An arginine on a short helical stretch stood out in this site, with more arginines nearby and loops bearing tyrosine and phenylalanine. The target was a large polyvalent protein-associated domain-containing protein from the Microgenomates group, possibly a single domain of it.

Target sequence: MAKGKRKSKFDKARDKAHRFYFNKWRGNEKTTPAFGQKIRVTRSGWNHLINPYHKRTKVEQARRFEVLPLARKLLEEAQTFQEHRKDNFGHYFAFVGYVGGRKIKVVVRSKTFHGQKFFFSVMIVL

Starting minibinder sequence: SFEEEDMKDVLEEIETLLKVLKERGVPDEELEEARKKVKEYTAANDIDKLNDLKYKMKEKFGVSI

Here is the predicted structure of the unmutated complex.
Amino acid sequence: MAKGKRKSKFDKARDKAHRFYFNKWRGNEKTTPAFGQKIRVTRSGWNHLINPYHKRTKVEQARRFEVLPLARKLLEEAQTFQEHRKDNFGHYFAFVGYVGGRKIKVVVRSKTFHGQKFFFSVMIVL
Amino acid sequence: SFEEEDMKDVLEEIETLLKVLKERGVPDEELEEARKKVKEYTAANDIDKLNDLKYKMKEKFGVSI
């Protein structure tokens, strides 16, 4: 239940990530060298990140929120992806790299191999 | 607008999900109930409920995206 004027650490991290995602990143995507195209940042990617059925702890989820700006930086700088897989829903490309002193993995999705790419997820590599 | 793009994206993903569920043998009754909810939430312009429905179905039927 809502508690009035105090926000938890988790709520603060989520709100900051939400503002970054929708106000700073979405609509301001830059060309990703690996694909020669802008990777679209959409509500579908946000909804996947916050998926209400995820099994992550609040600490793990907050970490993903905190590194979200690093995901943007990785995609803007990376020259190639490191992993690729396909399933019934399309193609998934994983970028793994060190950014801001953190090793992170960013997943980008598309319907076809060469088609429009969309941000899908970010995680810290342990 | 971004709102229109957001609705379009969610609905396209739900349609893809429903097609996959049908191909995997989910009973037509389940799919029809989901489509009724999609219609209801779309008419209400309720993207949050559409997104919740999408992930609920993925969890229920073991589909990962």
């Amino acid at each position: 239940m809502a508690k009035g004027k105090r926000k938890s650490k988790f709520d603060k991290a989520r709100d900051k990530a939400h503002r970054f995602y929708f106000n700073k990143w979405r609509g301001n995507e830059k060309t990703t060298p690996a694909f020669g195209q802008k990777i679209r940042v959409t509500r579908s990617g946000w909804n996947h990140l916050i998926n209400p059925y995820h099994k992550r702890t609040k600490v793990e989820q907050a970490r993903r929120f905190e590194v979200l700006p690093l995901a943007r930086k990785l995609l803007e700088e990376a020259q190639t992806f490191q992993e690729h897989r396909k399933d019934n829903f399309g193609h998934y490309f994983a970028f793994v790299g060190y950014v801001g002193g953190r090793k992170i993995k960013v997943v980008v999705r598309s319907k076809t191999f060469h088609g429009q790419k969309f941000f899908f997820s970010v995680m810290i590599v342990l | 607008s971004f709102e229109e793009e957001d609705m379009k994206d969610v609905l396209e993903e739900i349609e893809t999900l429903l097609k996959v569920l049908k191909e995997r043998g989910v009973p037509d009754e389940e799919l029809e109930e989901a489509r009724k909810k999609v219609k209801e939430y779309t008419a209400a312009n309720d993207i949050d409920k559409l997104n919740d429905l999408k992930y609920k179905m993925k969890e229920k039927f073991g589909v990962s995206i």

The 65-residue binder met the target through helix 1, helix 3 and its C-terminal loop. All structures were predicted, and every effect below came from a computed assessment of the interface, not from measurement.

## Design 1: Phe2His

Binder Phe2, on helix 1, lay against target Arg26 and hydrogen-bonded to it through its own backbone. Histidine was predicted to be helpful, and this design became the current lead. His2 kept the packing without the hydrogen bond, while binder Asp48 gained a salt bridge to target Arg43, so the benefit may have been indirect.

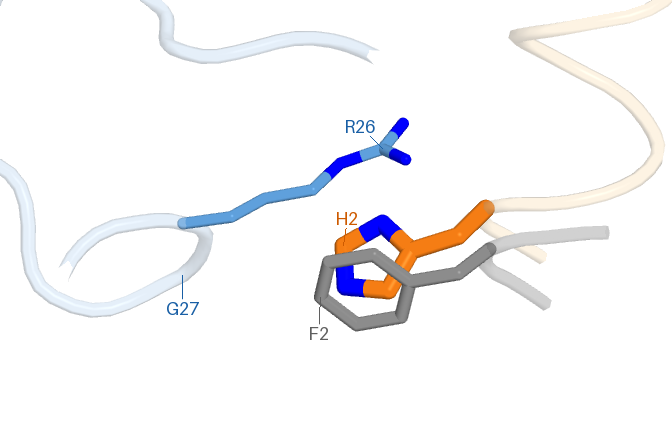
Phe2His, with the old side chain in gray, the new one in orange and target Arg26 and Gly27 in blue. In every panel, a dashed line is a polar contact in that particular model; a bond that most other predictions lack is treated as absent in the text.

## Design 2: Asn51His

On helix 3, binder Asn51 touched and hydrogen-bonded to target Asn47. The modelled interface improved greatly, and the mutation was kept. His51 gave up the hydrogen bond but rested against both target Ser44 and Asn47, suggesting that a flat, polar ring covered this helical surface better.

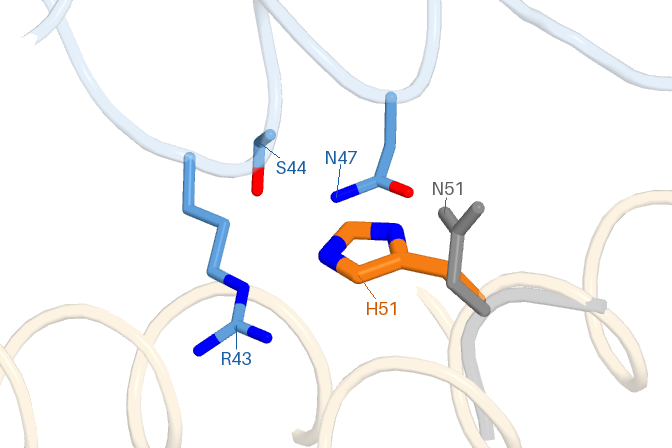
Asn51His beside target Arg43, Ser44 and Asn47.

## Design 3: Asp6Met

Binder Asp6, on helix 1, formed a salt bridge with target Arg26, leaned on target Arg43 and hydrogen-bonded to that residue's backbone. Methionine was computed to be highly unfavorable and was dropped. No reliable pose emerged, plausibly because a neutral, greasy side chain could not replace the carboxylate's polar interactions.

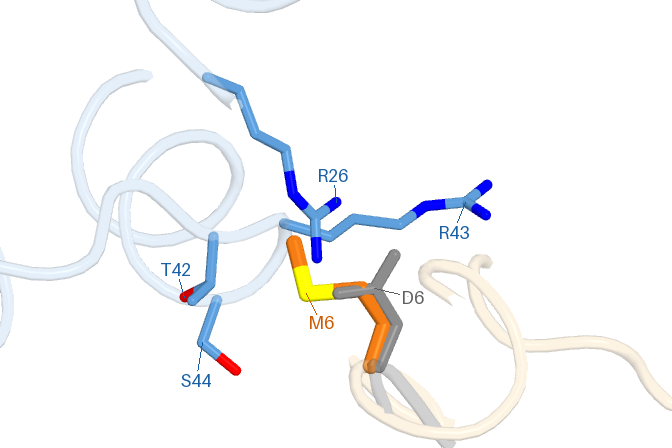
Asp6Met laid onto the earlier pose, near target Arg26, Thr42, Arg43 and Ser44.

## Design 4: Asp48Trp

Binder Asp48, on helix 3, paired its charge with target Arg43. The predicted effect of tryptophan was negative, so the current lead stood. Trp48 found no stable partner, and binder Ile47 slipped off Arg43, although binder His51 gained a hydrogen bond to target Asn47. Added bulk, lost charge or both may have been responsible.

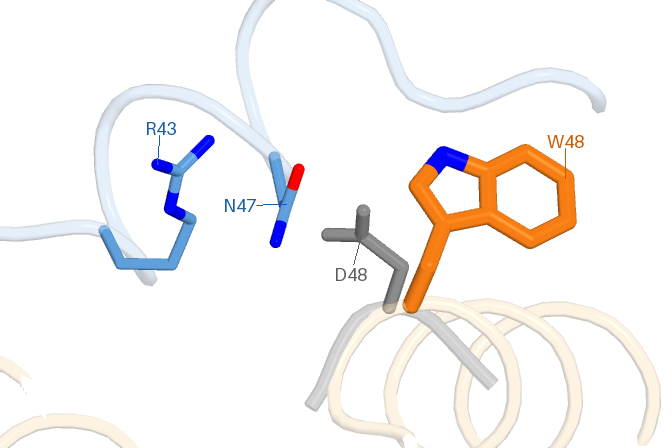
Asp48Trp near target Arg43 and Asn47.

## Design 5: Asp9Gln + Asp48Asn

Binder Asp9, on helix 1, and Asp48 formed salt bridges with target Arg40 and Arg43, respectively. Replacing both with amides was expected to help, and the pair was carried forward. Gln9 hydrogen-bonded to target Thr42 and reached target Ser44 and Phe118, whereas Asn48 held no lasting contact. Elsewhere, binder His2 and His51 gained hydrogen bonds and helix 3 lost some packing. Glutamine's reach may have outweighed the losses, but neither mutation was tested alone.

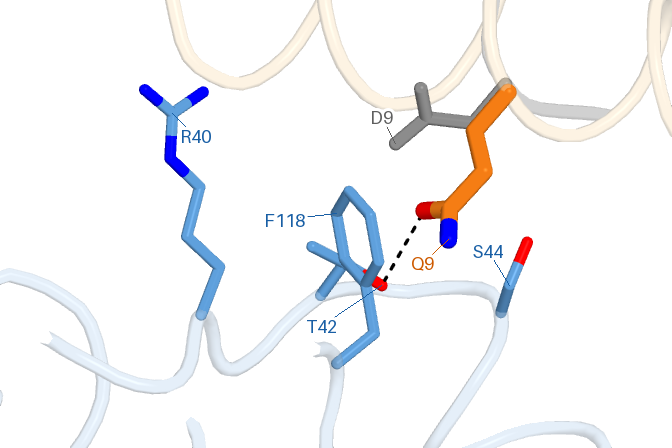
Asp9Gln among target Arg40, Thr42, Ser44 and Phe118.

## Design 6: Glu59Asp

Binder Glu59, on helix 3, rested on target Tyr53. The shorter acid was computed to be favorable and joined the current lead. Asp59 touched the same tyrosine, and binder His51 lost its hydrogen bond to target Asn47, so the contacts did not explain the gain.

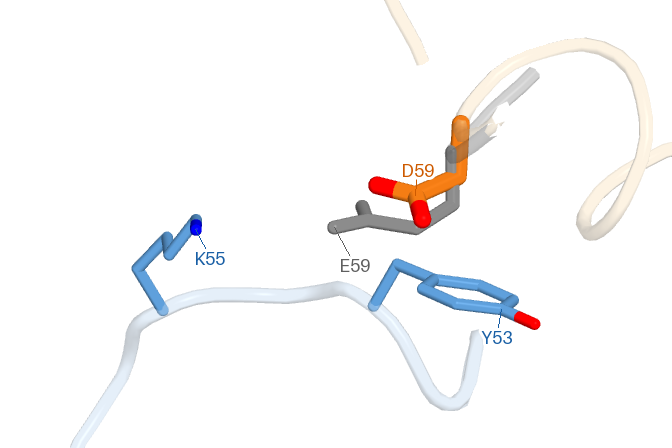
Glu59Asp beside target Tyr53 and Lys55.

## Design 7: Ile47Val + Asn48Asp

On helix 3, binder Ile47 only grazed target Arg43, and binder Asn48 lacked a steady partner. The modelled interface improved, and both mutations stayed. Val47 settled against Arg43, while the restored Asp48 formed a salt bridge with it and a hydrogen bond to target Asn47. Binder Val20 also met target Asn88, and binder Tyr55 lost its hydrogen bond to the backbone of target His48. Together, the pair probably suited both the arginine's nonpolar stem and its charged tip.

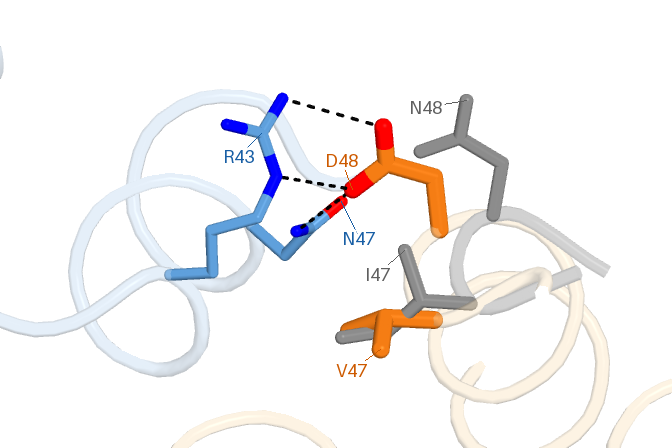
Ile47Val + Asn48Asp next to target Arg43 and Asn47.

## Design 8: His2Gln + Val20Trp

At opposite ends of helix 1, binder His2 touched target Arg26 and binder Val20 touched target Asn88. The combination was predicted to be harmful and was set aside. Gln2 added a backbone hydrogen bond to Arg26, and Trp20 extended to target Phe89, which lost its contact with binder Lys58. The indole may have displaced the lysine, though neither mutation could be singled out.

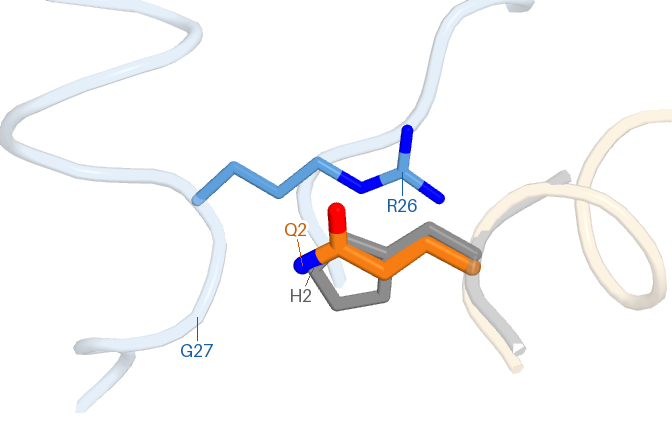
His2Gln near target Arg26 and Gly27.

## Design 9: Gln9Tyr

Binder Gln9 hydrogen-bonded to target Thr42 and lay against target Ser44 and Phe118. The predicted effect was strongly negative, so glutamine remained. Tyr9 preserved the packing but hydrogen-bonded to target Arg109 instead. Despite added contacts elsewhere, the rigid ring apparently could not stand in for a flexible amide linked to Thr42.

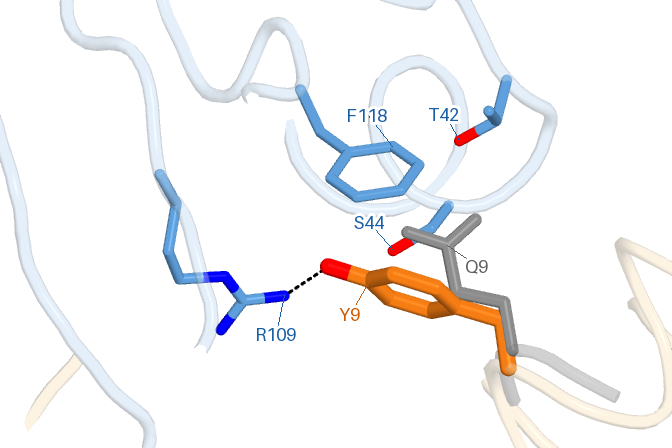
Gln9Tyr among target Thr42, Ser44, Arg109 and Phe118.

## Design 10: His2Glu + Ile65Met

Binder His2 leaned on target Arg26, while the binder's terminal Ile65 skimmed target His48, Asn51, Tyr53 and Phe120. The pair was predicted to be harmless, without a clear gain, and was not adopted. Glu2 added a salt bridge and a backbone hydrogen bond to Arg26. Met65 met Tyr53 and hydrogen-bonded to His48 through its own backbone. Why these additions brought no benefit was unclear.

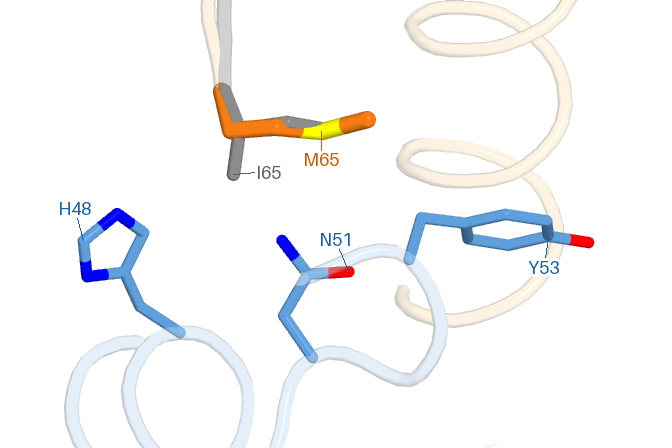
Ile65Met beside target His48, Asn51 and Tyr53.

## Design 11: Val20Leu

Binder Val20 sat against Asn88 in a target loop. With leucine, the modelled interface fared about the same, and valine was retained. Leu20 also reached target Phe89, suggesting that this edge had room for modest growth but did not reward it.

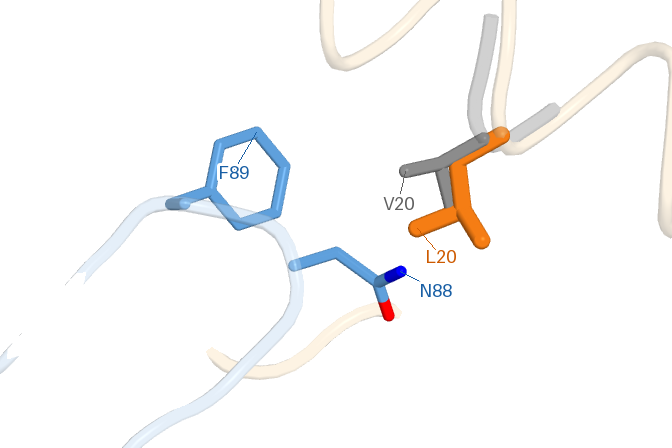
Val20Leu next to target Asn88 and Phe89.

## Design 12: Glu5Phe + Asp6Glu

On helix 1, binder Glu5 formed salt bridges with target Arg26 and Arg40 and touched target Thr42, while binder Asp6 linked Arg26 to the target Arg43 backbone. The modelled interface deteriorated sharply, and both mutations were discarded. Phe5 traded its salt bridges for packing against target Arg40, Thr42 and Phe118. Glu6 kept the aspartate's partners, but binder Val47 left Arg43. Either the lost charge or the longer acid could have been costly.

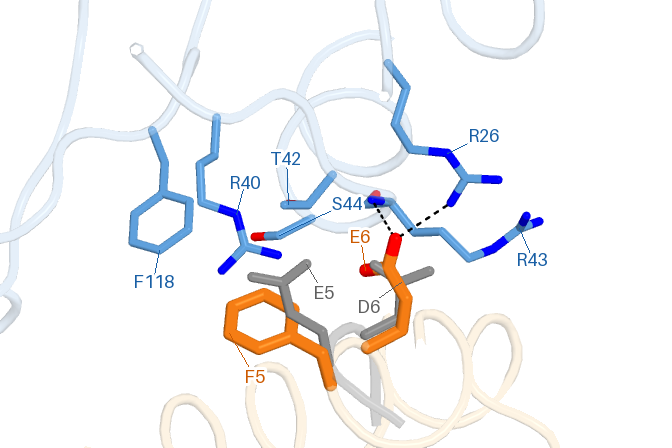
Glu5Phe + Asp6Glu among target Arg26, Arg40, Thr42, Arg43 and Phe118.

## Design 13: Asp6Gly + Leu17Phe

Binder Asp6 held target Arg26 and Arg43, and binder Leu17, farther along helix 1, contacted target Phe89. This pair was expected to hurt severely and was not kept. The binder could not be placed with confidence. Glycine removed the carboxylate and may have loosened the helix, though a contribution from Phe17 could not be excluded.

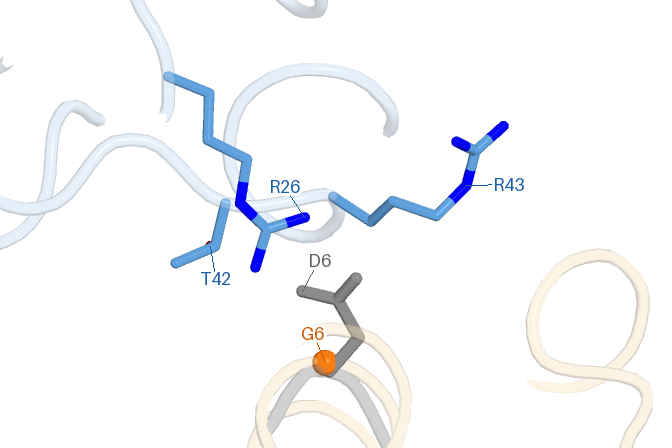
Asp6Gly laid onto the earlier pose, near target Arg26, Thr42 and Arg43.

## Design 14: Asp6Glu

Here binder Asp6, spanning target Arg26 and the Arg43 backbone, was lengthened by one methylene with no other mutation. The change was computed to be very unfavorable, leaving the current lead in place. Glu6 retained those interactions and added target Thr42, but binder His2 and Glu5 both lost contact with Arg26. Charge alone seemed insufficient: the longer acid probably shifted the arginine away from its other partners.

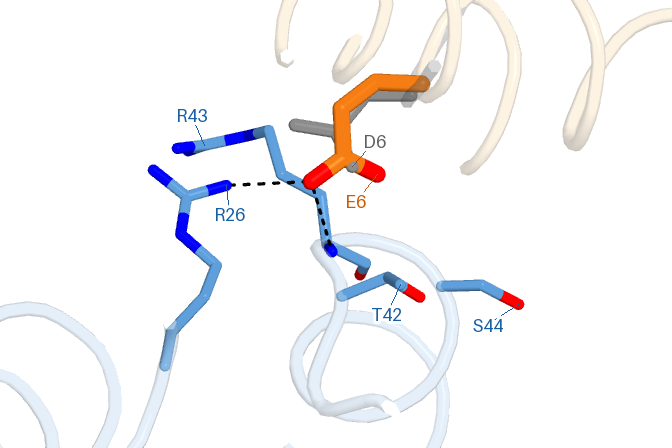
Asp6Glu beside target Arg26, Thr42, Arg43 and Ser44.

## Design 15: Glu13Leu + Ile65Met

Binder Glu13, on helix 1, hydrogen-bonded to target Ser44 and formed a salt bridge with target Arg109, while binder Ile65 brushed the patch around target Tyr53. The predicted effect was positive, making this the current lead. Leu13 only grazed target Ser44, Phe89 and Arg109, and Met65 rested on Tyr53. Leucine's helix preference or methionine's fit against the ring might have contributed. Met65 had also appeared in the neutral Design 10, but neither mutation was isolated.

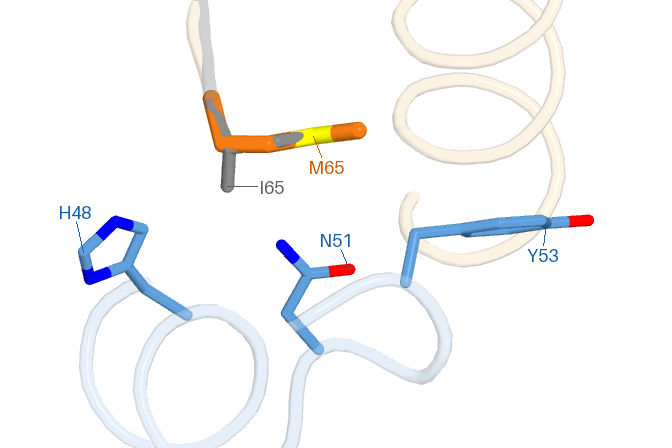
Ile65Met near target His48, Asn51 and Tyr53.

## Design 16: Tyr55Arg

Binder Tyr55, on helix 3, nestled among target Asn47, His48, Asn51 and Tyr53. Arginine was predicted to be very harmful and was rejected. Arg55 scarcely reached target Asn51 and Pro52, and binder Lys56 and Met65 both came off Tyr53. The aromatic ring had probably supported this whole patch.

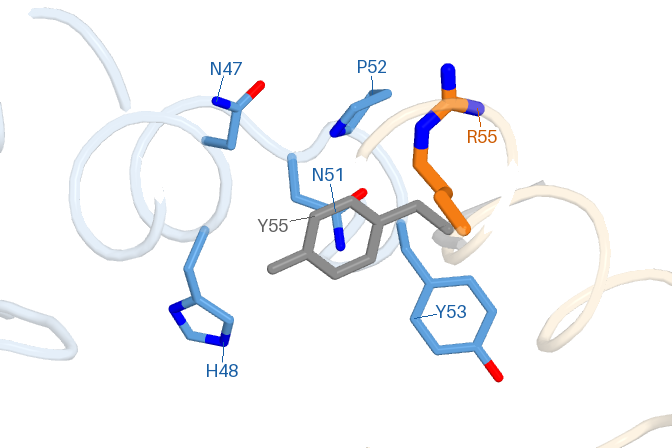
Tyr55Arg among target Asn47, His48, Asn51, Pro52 and Tyr53.

## Design 17: Asp48Tyr

Binder Asp48 made a salt bridge to target Arg43 and a hydrogen bond to target Asn47. With tyrosine, the modelled interface deteriorated markedly, so aspartate stayed. Tyr48 made only glancing contact with Asn47. As with tryptophan, a large ring seemed a poor substitute for a small polar group.

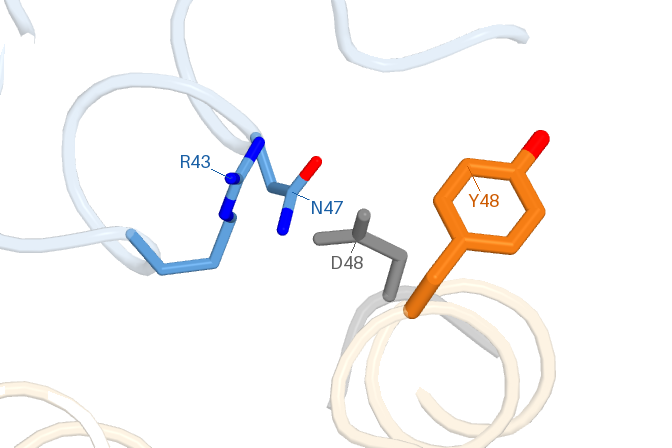
Asp48Tyr beside target Arg43 and Asn47.

## Design 18: Asp6Pro

Proline replaced binder Asp6, the partner of target Arg26 and Arg43. It was expected to hurt badly and was not carried forward. The prediction gave no trustworthy arrangement of the complex. Proline lacks both a carboxylate and a backbone amide hydrogen, so it probably removed the anchor and may also have strained helix 1.

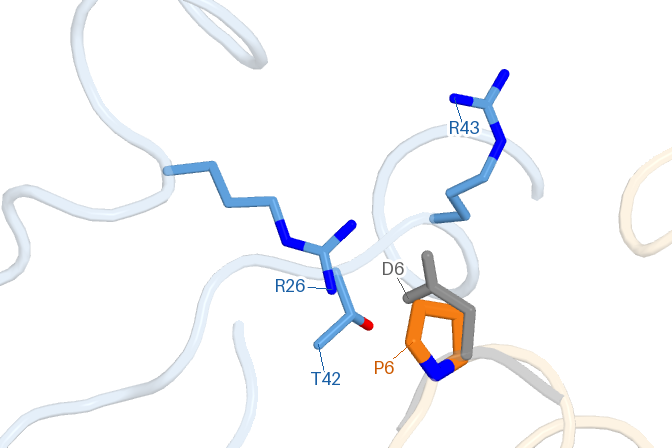
Asp6Pro laid onto the earlier pose, near target Arg26, Thr42 and Arg43.

## Design 19: Leu13Lys + Met65Lys

Binder Leu13 lightly touched target Ser44, Phe89 and Arg109, and binder Met65 lay on target Tyr53. The lysines were computed to be strongly unfavorable, and neither was kept. The binder's placement became uncertain. Repulsion from Arg109 or lost packing at Tyr53 was plausible, but the two could not be separated.

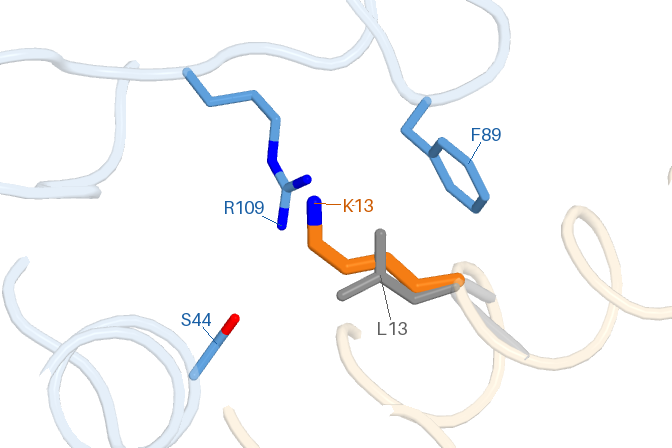
Leu13Lys laid onto the earlier pose, near target Ser44, Phe89 and Arg109.

## What the predictions favored

Design 15 was the best overall, with a confidently modelled interface predicted to be far better than the starting one. It carried Phe2His + Asp9Gln + Glu13Leu + Ile47Val + Asn51His + Glu59Asp + Ile65Met.

Final sequence: SHEEEDMKQVLELIETLLKVLKERGVPDEELEEARKKVKEYTAANDVDKLHDLKYKMKDKFGVSM

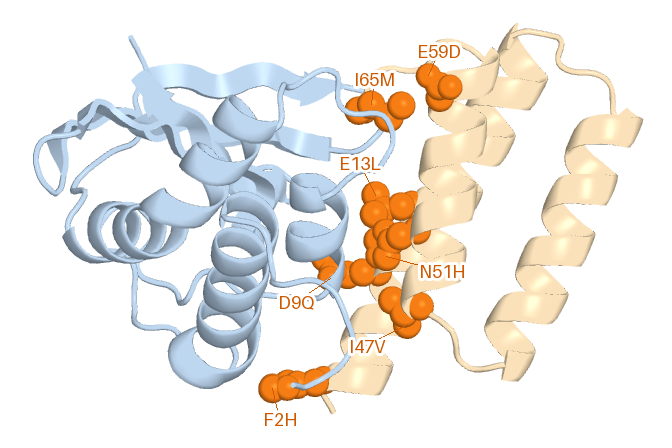
The final complex, with the target in pale blue, the binder in pale orange and side chains that differ from the start as orange spheres.

The predictions favored short acids facing target Arg26 and Arg43: above all binder Asp6, which even glutamate could not replace, and also Asp48, accompanied by Val47. They favored a flexible amide at binder position 9 for target Thr42, histidine at 51 over target Ser44 and Asn47, and tyrosine at 55 against the target stretch from Asn47 to Tyr53. Aspartate was preferred to glutamate at binder position 59 and histidine to phenylalanine at 2, while nonpolar Leu13 and Met65 helped as a pair.

The predictions argued against replacing binder Asp6, putting bulky aromatics at 9 or 48, placing arginine at 55, or introducing lysines at 13 and 65 together. Extra contacts at binder positions 2 and 20 brought no computed gain, so side-chain length and shape at the center of the site appeared to matter more than added contact at its edges.